Editing an antibody against a Bacillaceae flagellar protein

The target was a flagellar protein from Bacillaceae: MGEFVRNCRLCKEPMESSPFMMCPTCLIEGDRVRSFIRKHPLVSVEEISMSTNVDMEKVKNMVKLGLNNKHENKILK

The starting antibody Fv, numbered sequentially along each chain, was: VH: QVQLVQSGAEVKKPGASVKVSCKGSGYNFIAYALHWVRQAPGQRLEWIGEIYPGSGKTKYNQKFKGRVTLTVDISASTAYMELSSLRSEDTAVYYCARLLLLKGNTNALDIWGQGTLVTVSS VL: DVVMTQSPLSLPVTPGEPASISCRSSQSLLTSEGNNYLNWYLQKPGQSPQLLIYGASNRASGVPDRFSGSGSGTDFTLKISRVEAEDVGVYYCMQNYYPPWTFGQGTKVEIK

A model of the two together, with the target as the first chain:
Amino acid sequence: MGEFVRNCRLCKEPMESSPFMMCPTCLIEGDRVRSFIRKHPLVSVEEISMSTNVDMEKVKNMVKLGLNNKHENKILK
Amino acid sequence: QVQLVQSGAEVKKPGASVKVSCKGSGYNFIAYALHWVRQAPGQRLEWIGEIYPGSGKTKYNQKFKGRVTLTVDISASTAYMELSSLRSEDTAVYYCARLLLLKGNTNALDIWGQGTLVTVSS
Amino acid sequence: DVVMTQSPLSLPVTPGEPASISCRSSQSLLTSEGNNYLNWYLQKPGQSPQLLIYGASNRASGVPDRFSGSGSGTDFTLKISRVEAEDVGVYYCMQNYYPPWTFGQGTKVEIK
């Protein structure tokens, strides 16, 4: 069934179908961002980007799409 | 049936470049990222980088400091790794491998090419 | 870079007996959702690496159940309950959480 191709909803990369509609790279980066936020209250997008090595624009898009975690009030814009 | 077939062994002099090919068959080539990994004689495996064939998007191990370029030819279902400014320590077997997304958002390199020996000697 | 340290580096075994390989990561590979970005590969003599275990504890398709992975965070273990002759080769742990992806030194398993 490798003929089903979808676009990653975060980076638009063509990829095999997945439950989260995200490519492997964006899934890993999402996990790093969520893990960092859980450990560090009151973080900014800049702090998240620097500490997780995820591009600032991608971090912003994760927040916009609700992919960062359940505690969105921990992120300082 | 799913396989990655690499180009043959190369012998190069220091300062030259090498380009290794990796042809995928038996699966939808643009749906999976490809990674490149090398292994010097008697040494551990070393990650070189990744490429997403659909976009050509790449990420590289900074150890190679812009000496490596990953490309694809989608119509040929073939990926390429070019390594320039070769040094004797670049002597290694070079592998391509397919990235498979697995449960729990984890992933792994599930299918590997047969490897390409690149020997750099003066 | 995340440093992956394996122990032992050489493991002579008698067929039918168990084997255990340790892997330690310099940084935690555990996510807030409970997943570990830790894989195990076997490289048999003269062959390409092959996937054995993903996510620390899940066997890849076709891998015999005598192989098991355990551990979390920074300490991981691969066990072979009864070593067979076809299990000889070099076993590598690998982290794929923090770029660059890094491998352990390898553990050479051989029949004594």

All structures and effects on binding described here came from a prediction model, not from laboratory measurement.

The first candidate combined light S32V and light W101L. The serine lay against target R38 and hydrogen-bonded through its backbone to target S35 and R38; the tryptophan grazed target I28. After these edits, predicted affinity was about the same, and the start remained the running best. Valine kept the backbone bond to target S35, while leucine made no lasting contact, suggesting that neither original side chain was essential.

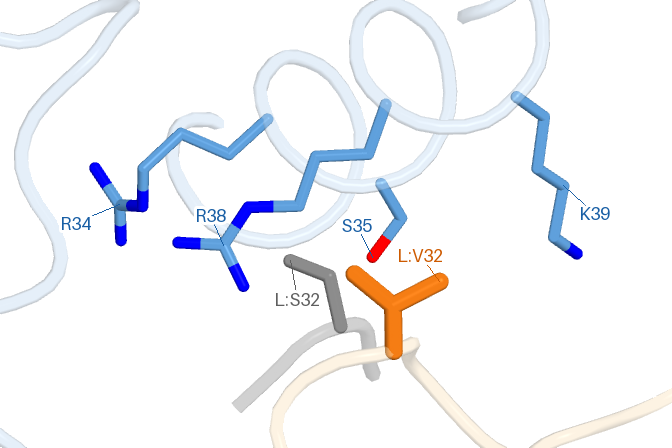
Light S32V near target S35 and R38, with the old side chain gray, the new one orange and target residues blue. These views use one predicted model apiece and draw its polar contacts as dashes; the discussion ignores those that don't recur across predictions.

Next came heavy L101N and light Y37K. The leucine rested on target P24 and L27, and the tyrosine touched target I28 and hydrogen-bonded to target D31. With these edits, the modelled binder held the target far less firmly. No reliable pose emerged, but putting polar side chains against nonpolar helix residues may have been costly.

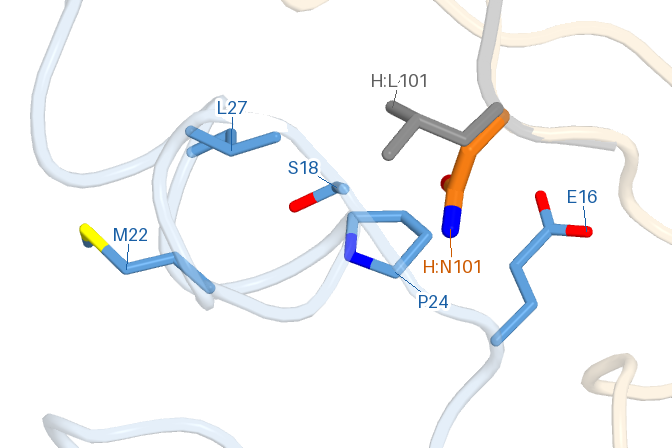
Heavy L101N, overlaid on the earlier pose, near target E16, P24 and L27.

Heavy T106R and light T31S replaced, respectively, a threonine without stable target contact and one resting against target D31. When they were tried, predicted binding rose, and both entered the running best. Serine hydrogen-bonded to target D31, arginine found no regular partner, and several heavy-chain contacts shifted. These changes did not establish which edit helped.

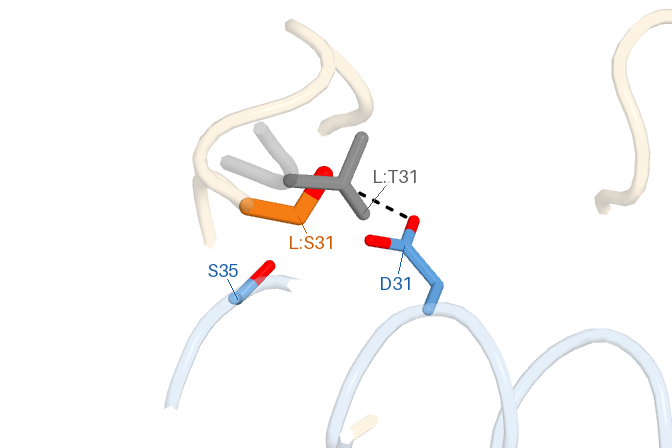
Light T31S beside target D31 and S35.

Light S31R and S32Q replaced serines that hydrogen-bonded to target D31 and S35, respectively. This candidate was flagged as probably far looser than the running best. It could not be placed with confidence; perhaps two long side chains crowded a loop lying close to the target helix.

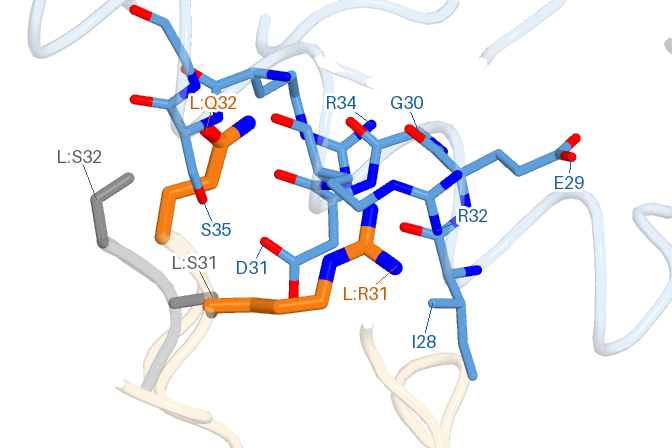
Light S31R and S32Q, overlaid on the earlier pose, near target D31, R34 and S35.

Heavy N105S was paired with light E33S. The asparagine touched target F20 and L27, while the glutamate formed a salt bridge with target R34 close to the like-charged target D31. If adopted, the pair was expected to hold the target more weakly. Heavy S105 hardly reached its neighbours, and light S33 traded the salt bridge for a hydrogen bond to target D31. Either shortening could have been responsible.

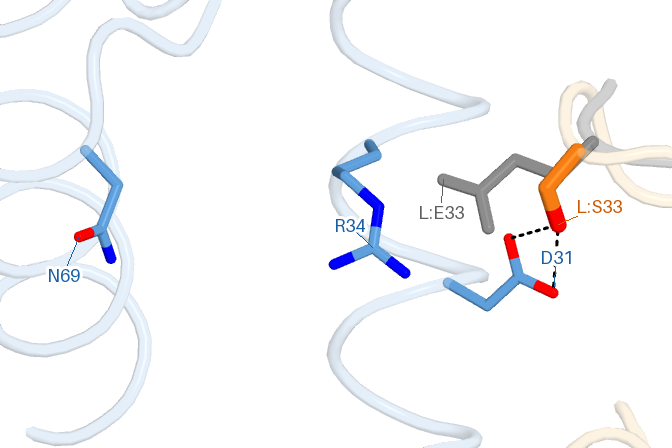
Light E33S near target D31, R34 and N69.

Heavy N107D and light P99A altered residues lying against target P24 and R32, respectively. After these edits, computed affinity was much lower. There was no dependable structure to inspect, though burying a charged aspartate beside the target's proline would plausibly carry a penalty.

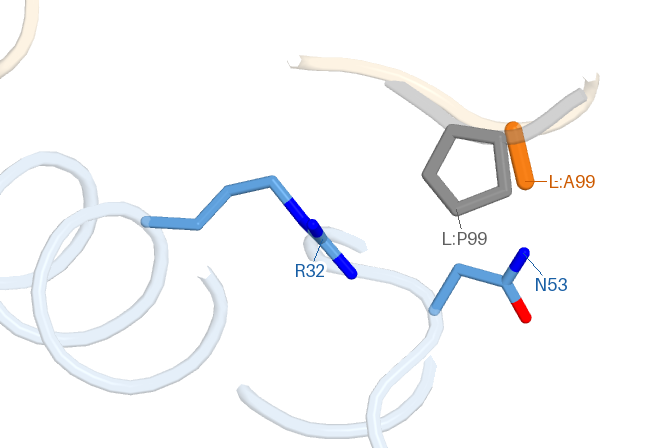
Light P99A, overlaid on the earlier pose, near target R32 and N53.

Light S31T and N35I changed two hydrogen-bond partners of target D31. With them, the binder was predicted to hold about as firmly, and neither was kept. Threonine rested against that aspartate and isoleucine only brushed it, while light Y97 gained a bond to its backbone and heavy K57 a salt bridge with target D55. The lost bonds were apparently dispensable or compensated.

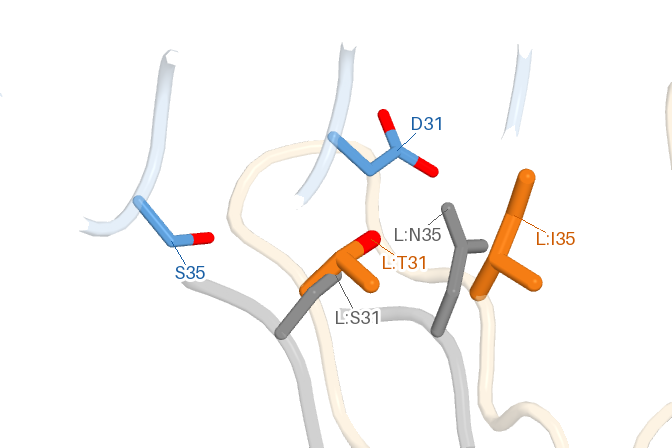
Light S31T and N35I beside target D31 and S35.

Heavy L99M came with light N96F. The leucine sat against target P24, and the asparagine just reached target I28. On trying the pair, binding dropped in the model. Both replacements kept much the same contacts, leaving the cause unclear, although heavy K57 now approached the like-charged target K58.

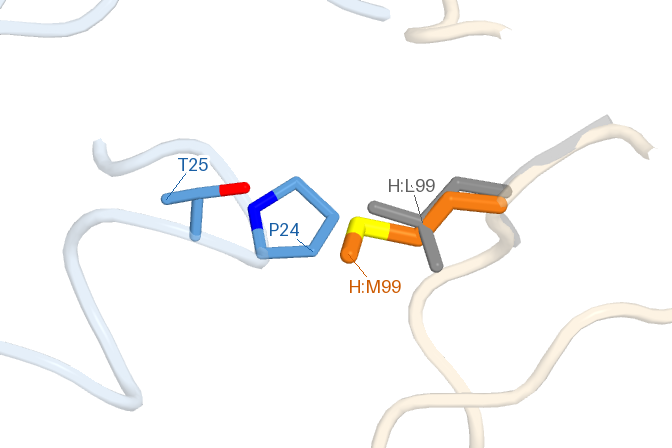
Heavy L99M beside target P24 and T25.

Heavy Y52N and light S32F followed. The tyrosine touched target E13 and hydrogen-bonded to target T25, while the serine engaged target S35 and R38. The prediction marked this candidate as probably indistinguishable from the running best, which stayed unchanged. Asparagine lost the bond to target T25; phenylalanine kept the serine's packing and backbone bond. Light position 32 seemed to rely more on its backbone than on a particular side chain.

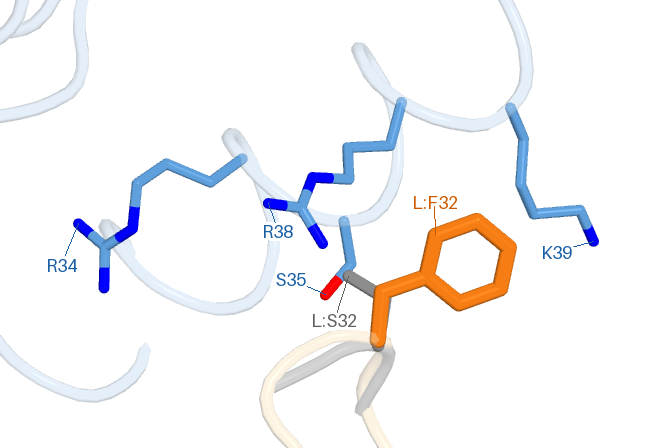
Light S32F near target S35 and R38.

Heavy Y52D and N107Y changed that same tyrosine and the asparagine against target P24. Had they been adopted, the predicted hold would have been far weaker. No trustworthy pose was found. Aspartate may have repelled target E13, or the new ring may have been too large for its site.

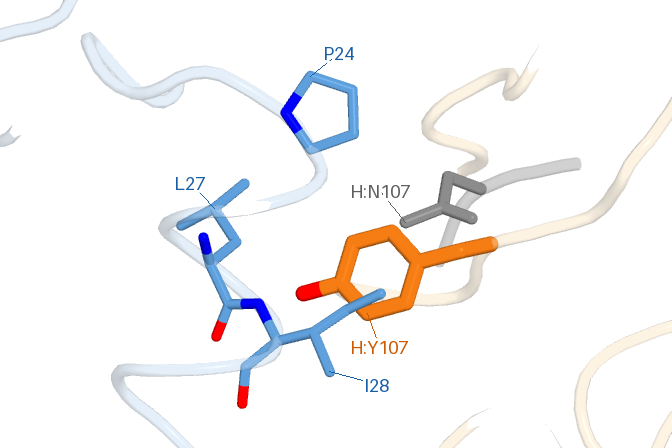
Heavy N107Y near target P24, L27 and I28.

Heavy N107V was combined with light Y97F. The asparagine contacted target P24; the tyrosine lay against target I28 and R32 and hydrogen-bonded to target S35. After these edits, predicted affinity was higher, and both joined the running best. Valine reached target P24 and I28, while phenylalanine lay against target D31 and R32 and kept a backbone bond to the latter. A compact nonpolar residue likely suited the proline and isoleucine, although neither edit was tested alone.

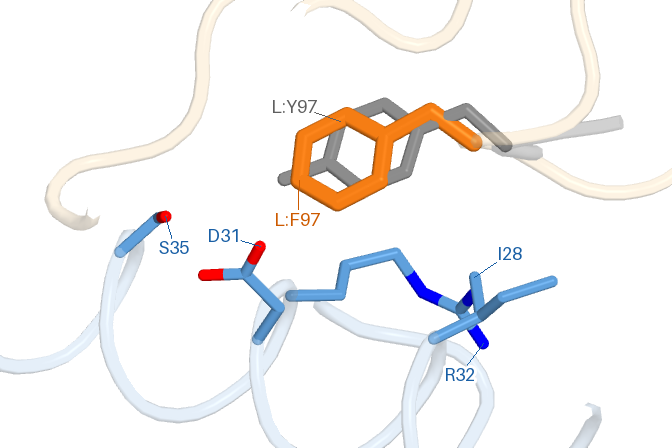
Light Y97F among target I28, D31, R32 and S35.

Heavy E50D and light S32R replaced hydrogen-bond partners of target T25 and S35, respectively. With these edits, the modelled binder held about as firmly, and neither was retained. The shorter aspartate lost contact. Arginine kept the backbone bond to target S35 and added a bond to target N69, but approached the positive target R38, so gains and losses may have cancelled.

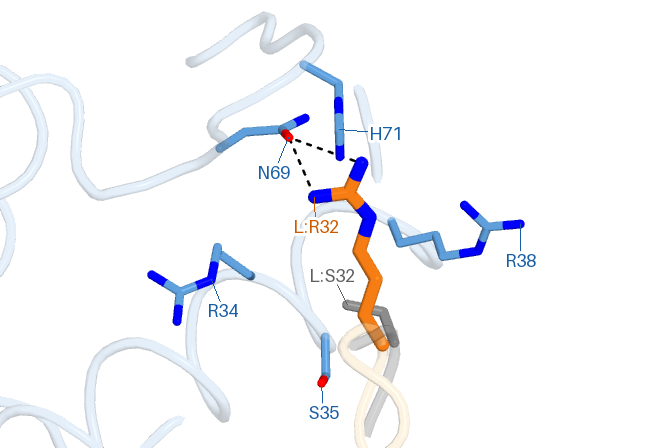
Light S32R near target R34, S35, R38 and N69.

Light N96W and P99S changed an asparagine skimming target I28 and a proline resting on target R32. When the pair was tried, computed binding fell sharply. Tryptophan settled against target I28, while serine scarcely reached target R32 and N53. Added bulk or the loss of proline's rigidity may have disturbed the binder's loop despite the new packing.

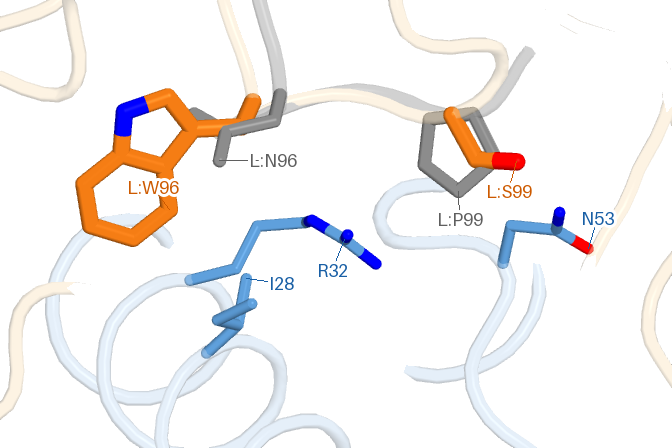
Light N96W and P99S near target I28, R32 and N53.

Heavy L99V and light S31K altered the leucine against target P24 and the serine bonded to target D31. The model flagged them as probably looser than the running best. Valine still touched target P24, but lysine only grazed target D31, and neighbouring light S32 moved its bonds from target S35 to D31. The long lysine may have displaced the loop.

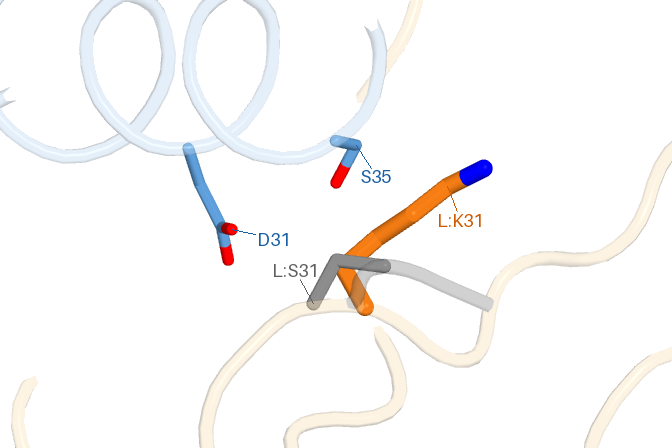
Light S31K beside target D31 and S35.

Heavy A31V and light N35Y replaced an alanine touching target M15 and an asparagine bonded to target D31. Adopting them was expected to leave the hold about equally tight, and the running best stood. Valine added contacts with target V5 and P14, while tyrosine lost the hydrogen bond, possibly an even trade.

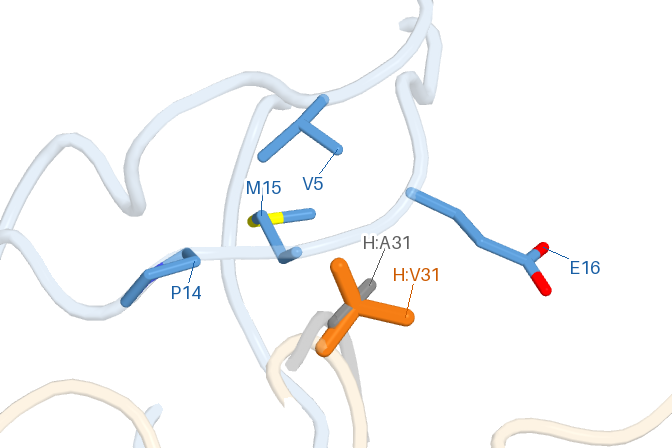
Heavy A31V near target V5, P14 and M15.

Heavy K59I accompanied light P99Y. The lysine formed a salt bridge with target E29, and the proline lay against target R32. After these edits, modelled affinity was higher, and both were carried into the running best. Isoleucine made only glancing contact, but tyrosine hydrogen-bonded to target E29 and lay along both it and target R32. The light chain may thus have taken over the glutamate from the heavy chain, though the edits' contributions were not separated.

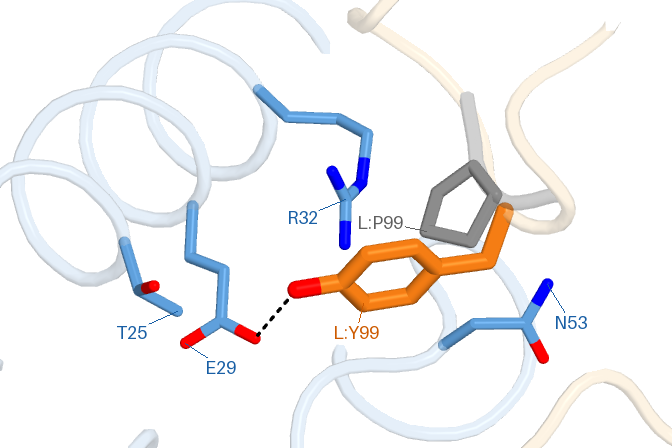
Light P99Y near target E29 and R32.

Light S31I and N35D again changed two residues bonded to target D31. With them, the binder was predicted to hold less firmly. Isoleucine touched target D31 without bonding, the new aspartate had no persistent contact, and light S32 lost its bonds to target S35. Repulsion between the aspartates may have compounded those losses.

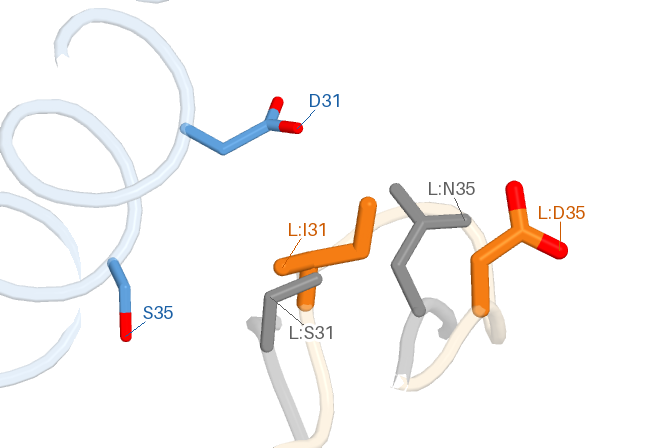
Light S31I and N35D beside target D31 and S35.

Heavy N28D was paired with light Y99R. The asparagine brushed target V5 and E16, and the tyrosine spanned target E29 and R32. When they were tried, predicted binding dropped. Aspartate remained peripheral, while arginine formed a salt bridge with target E29 but came close to target R32. A neutral ring probably suited these adjacent opposite charges better.

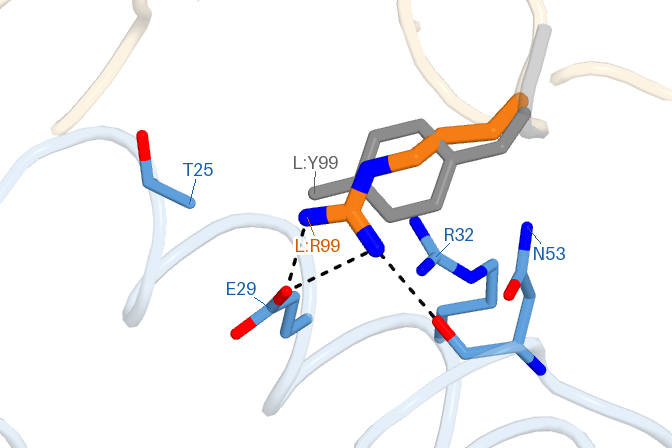
Light Y99R near target E29, R32 and N53.

The overall best carried heavy K59I, T106R and N107V with light T31S, Y97F and P99Y. It had a confidently modelled interface and was predicted to bind far better than the start.

Its sequence was: VH: QVQLVQSGAEVKKPGASVKVSCKGSGYNFIAYALHWVRQAPGQRLEWIGEIYPGSGKTIYNQKFKGRVTLTVDISASTAYMELSSLRSEDTAVYYCARLLLLKGNRVALDIWGQGTLVTVSS VL: DVVMTQSPLSLPVTPGEPASISCRSSQSLLSSEGNNYLNWYLQKPGQSPQLLIYGASNRASGVPDRFSGSGSGTDFTLKISRVEAEDVGVYYCMQNFYYPWTFGQGTKVEIK

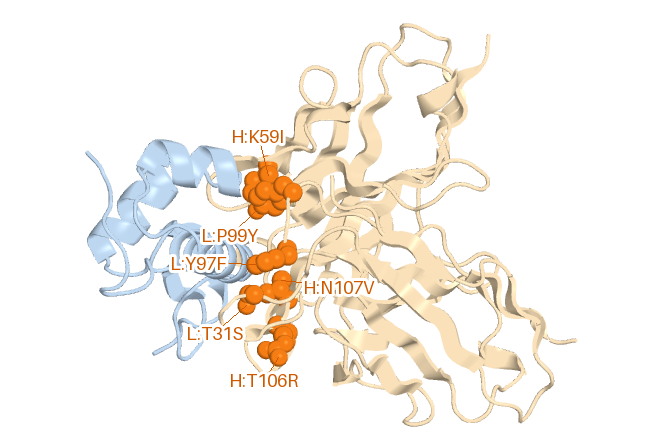
The final complex, with the target pale blue, the binder pale orange and side chains that differ from the start as orange spheres.

The predictions favored nonpolar cover for target P24, L27 and I28, supplied by heavy L99, L101 and V107 and the ring of light Y37. Along the target's charged helical surface, they favored aromatics at light positions 97 to 99 around target R32, with light Y99 also bonding to target E29. Light S31, N35 and Y37 offered neutral hydrogen-bond donors to target D31, though the first two could be replaced together, and light E33 paired with target R34. Heavy Y32, Y52 and S55 met target E13, E16 and T25. Light position 32 accepted varied side chains where its backbone bond to target S35 survived.

Because edits came in pairs, the warnings were less certain for any single position. The predictions disfavored candidates with long positive residues at light 31, an acid at light 35, large rings at light 96, alanine, serine or arginine at light 99, or aspartate or tyrosine at heavy 107. They also disfavored those that replaced heavy L99, shortened heavy N105 and light E33, or gave up heavy L101 and light Y37 for more polar side chains.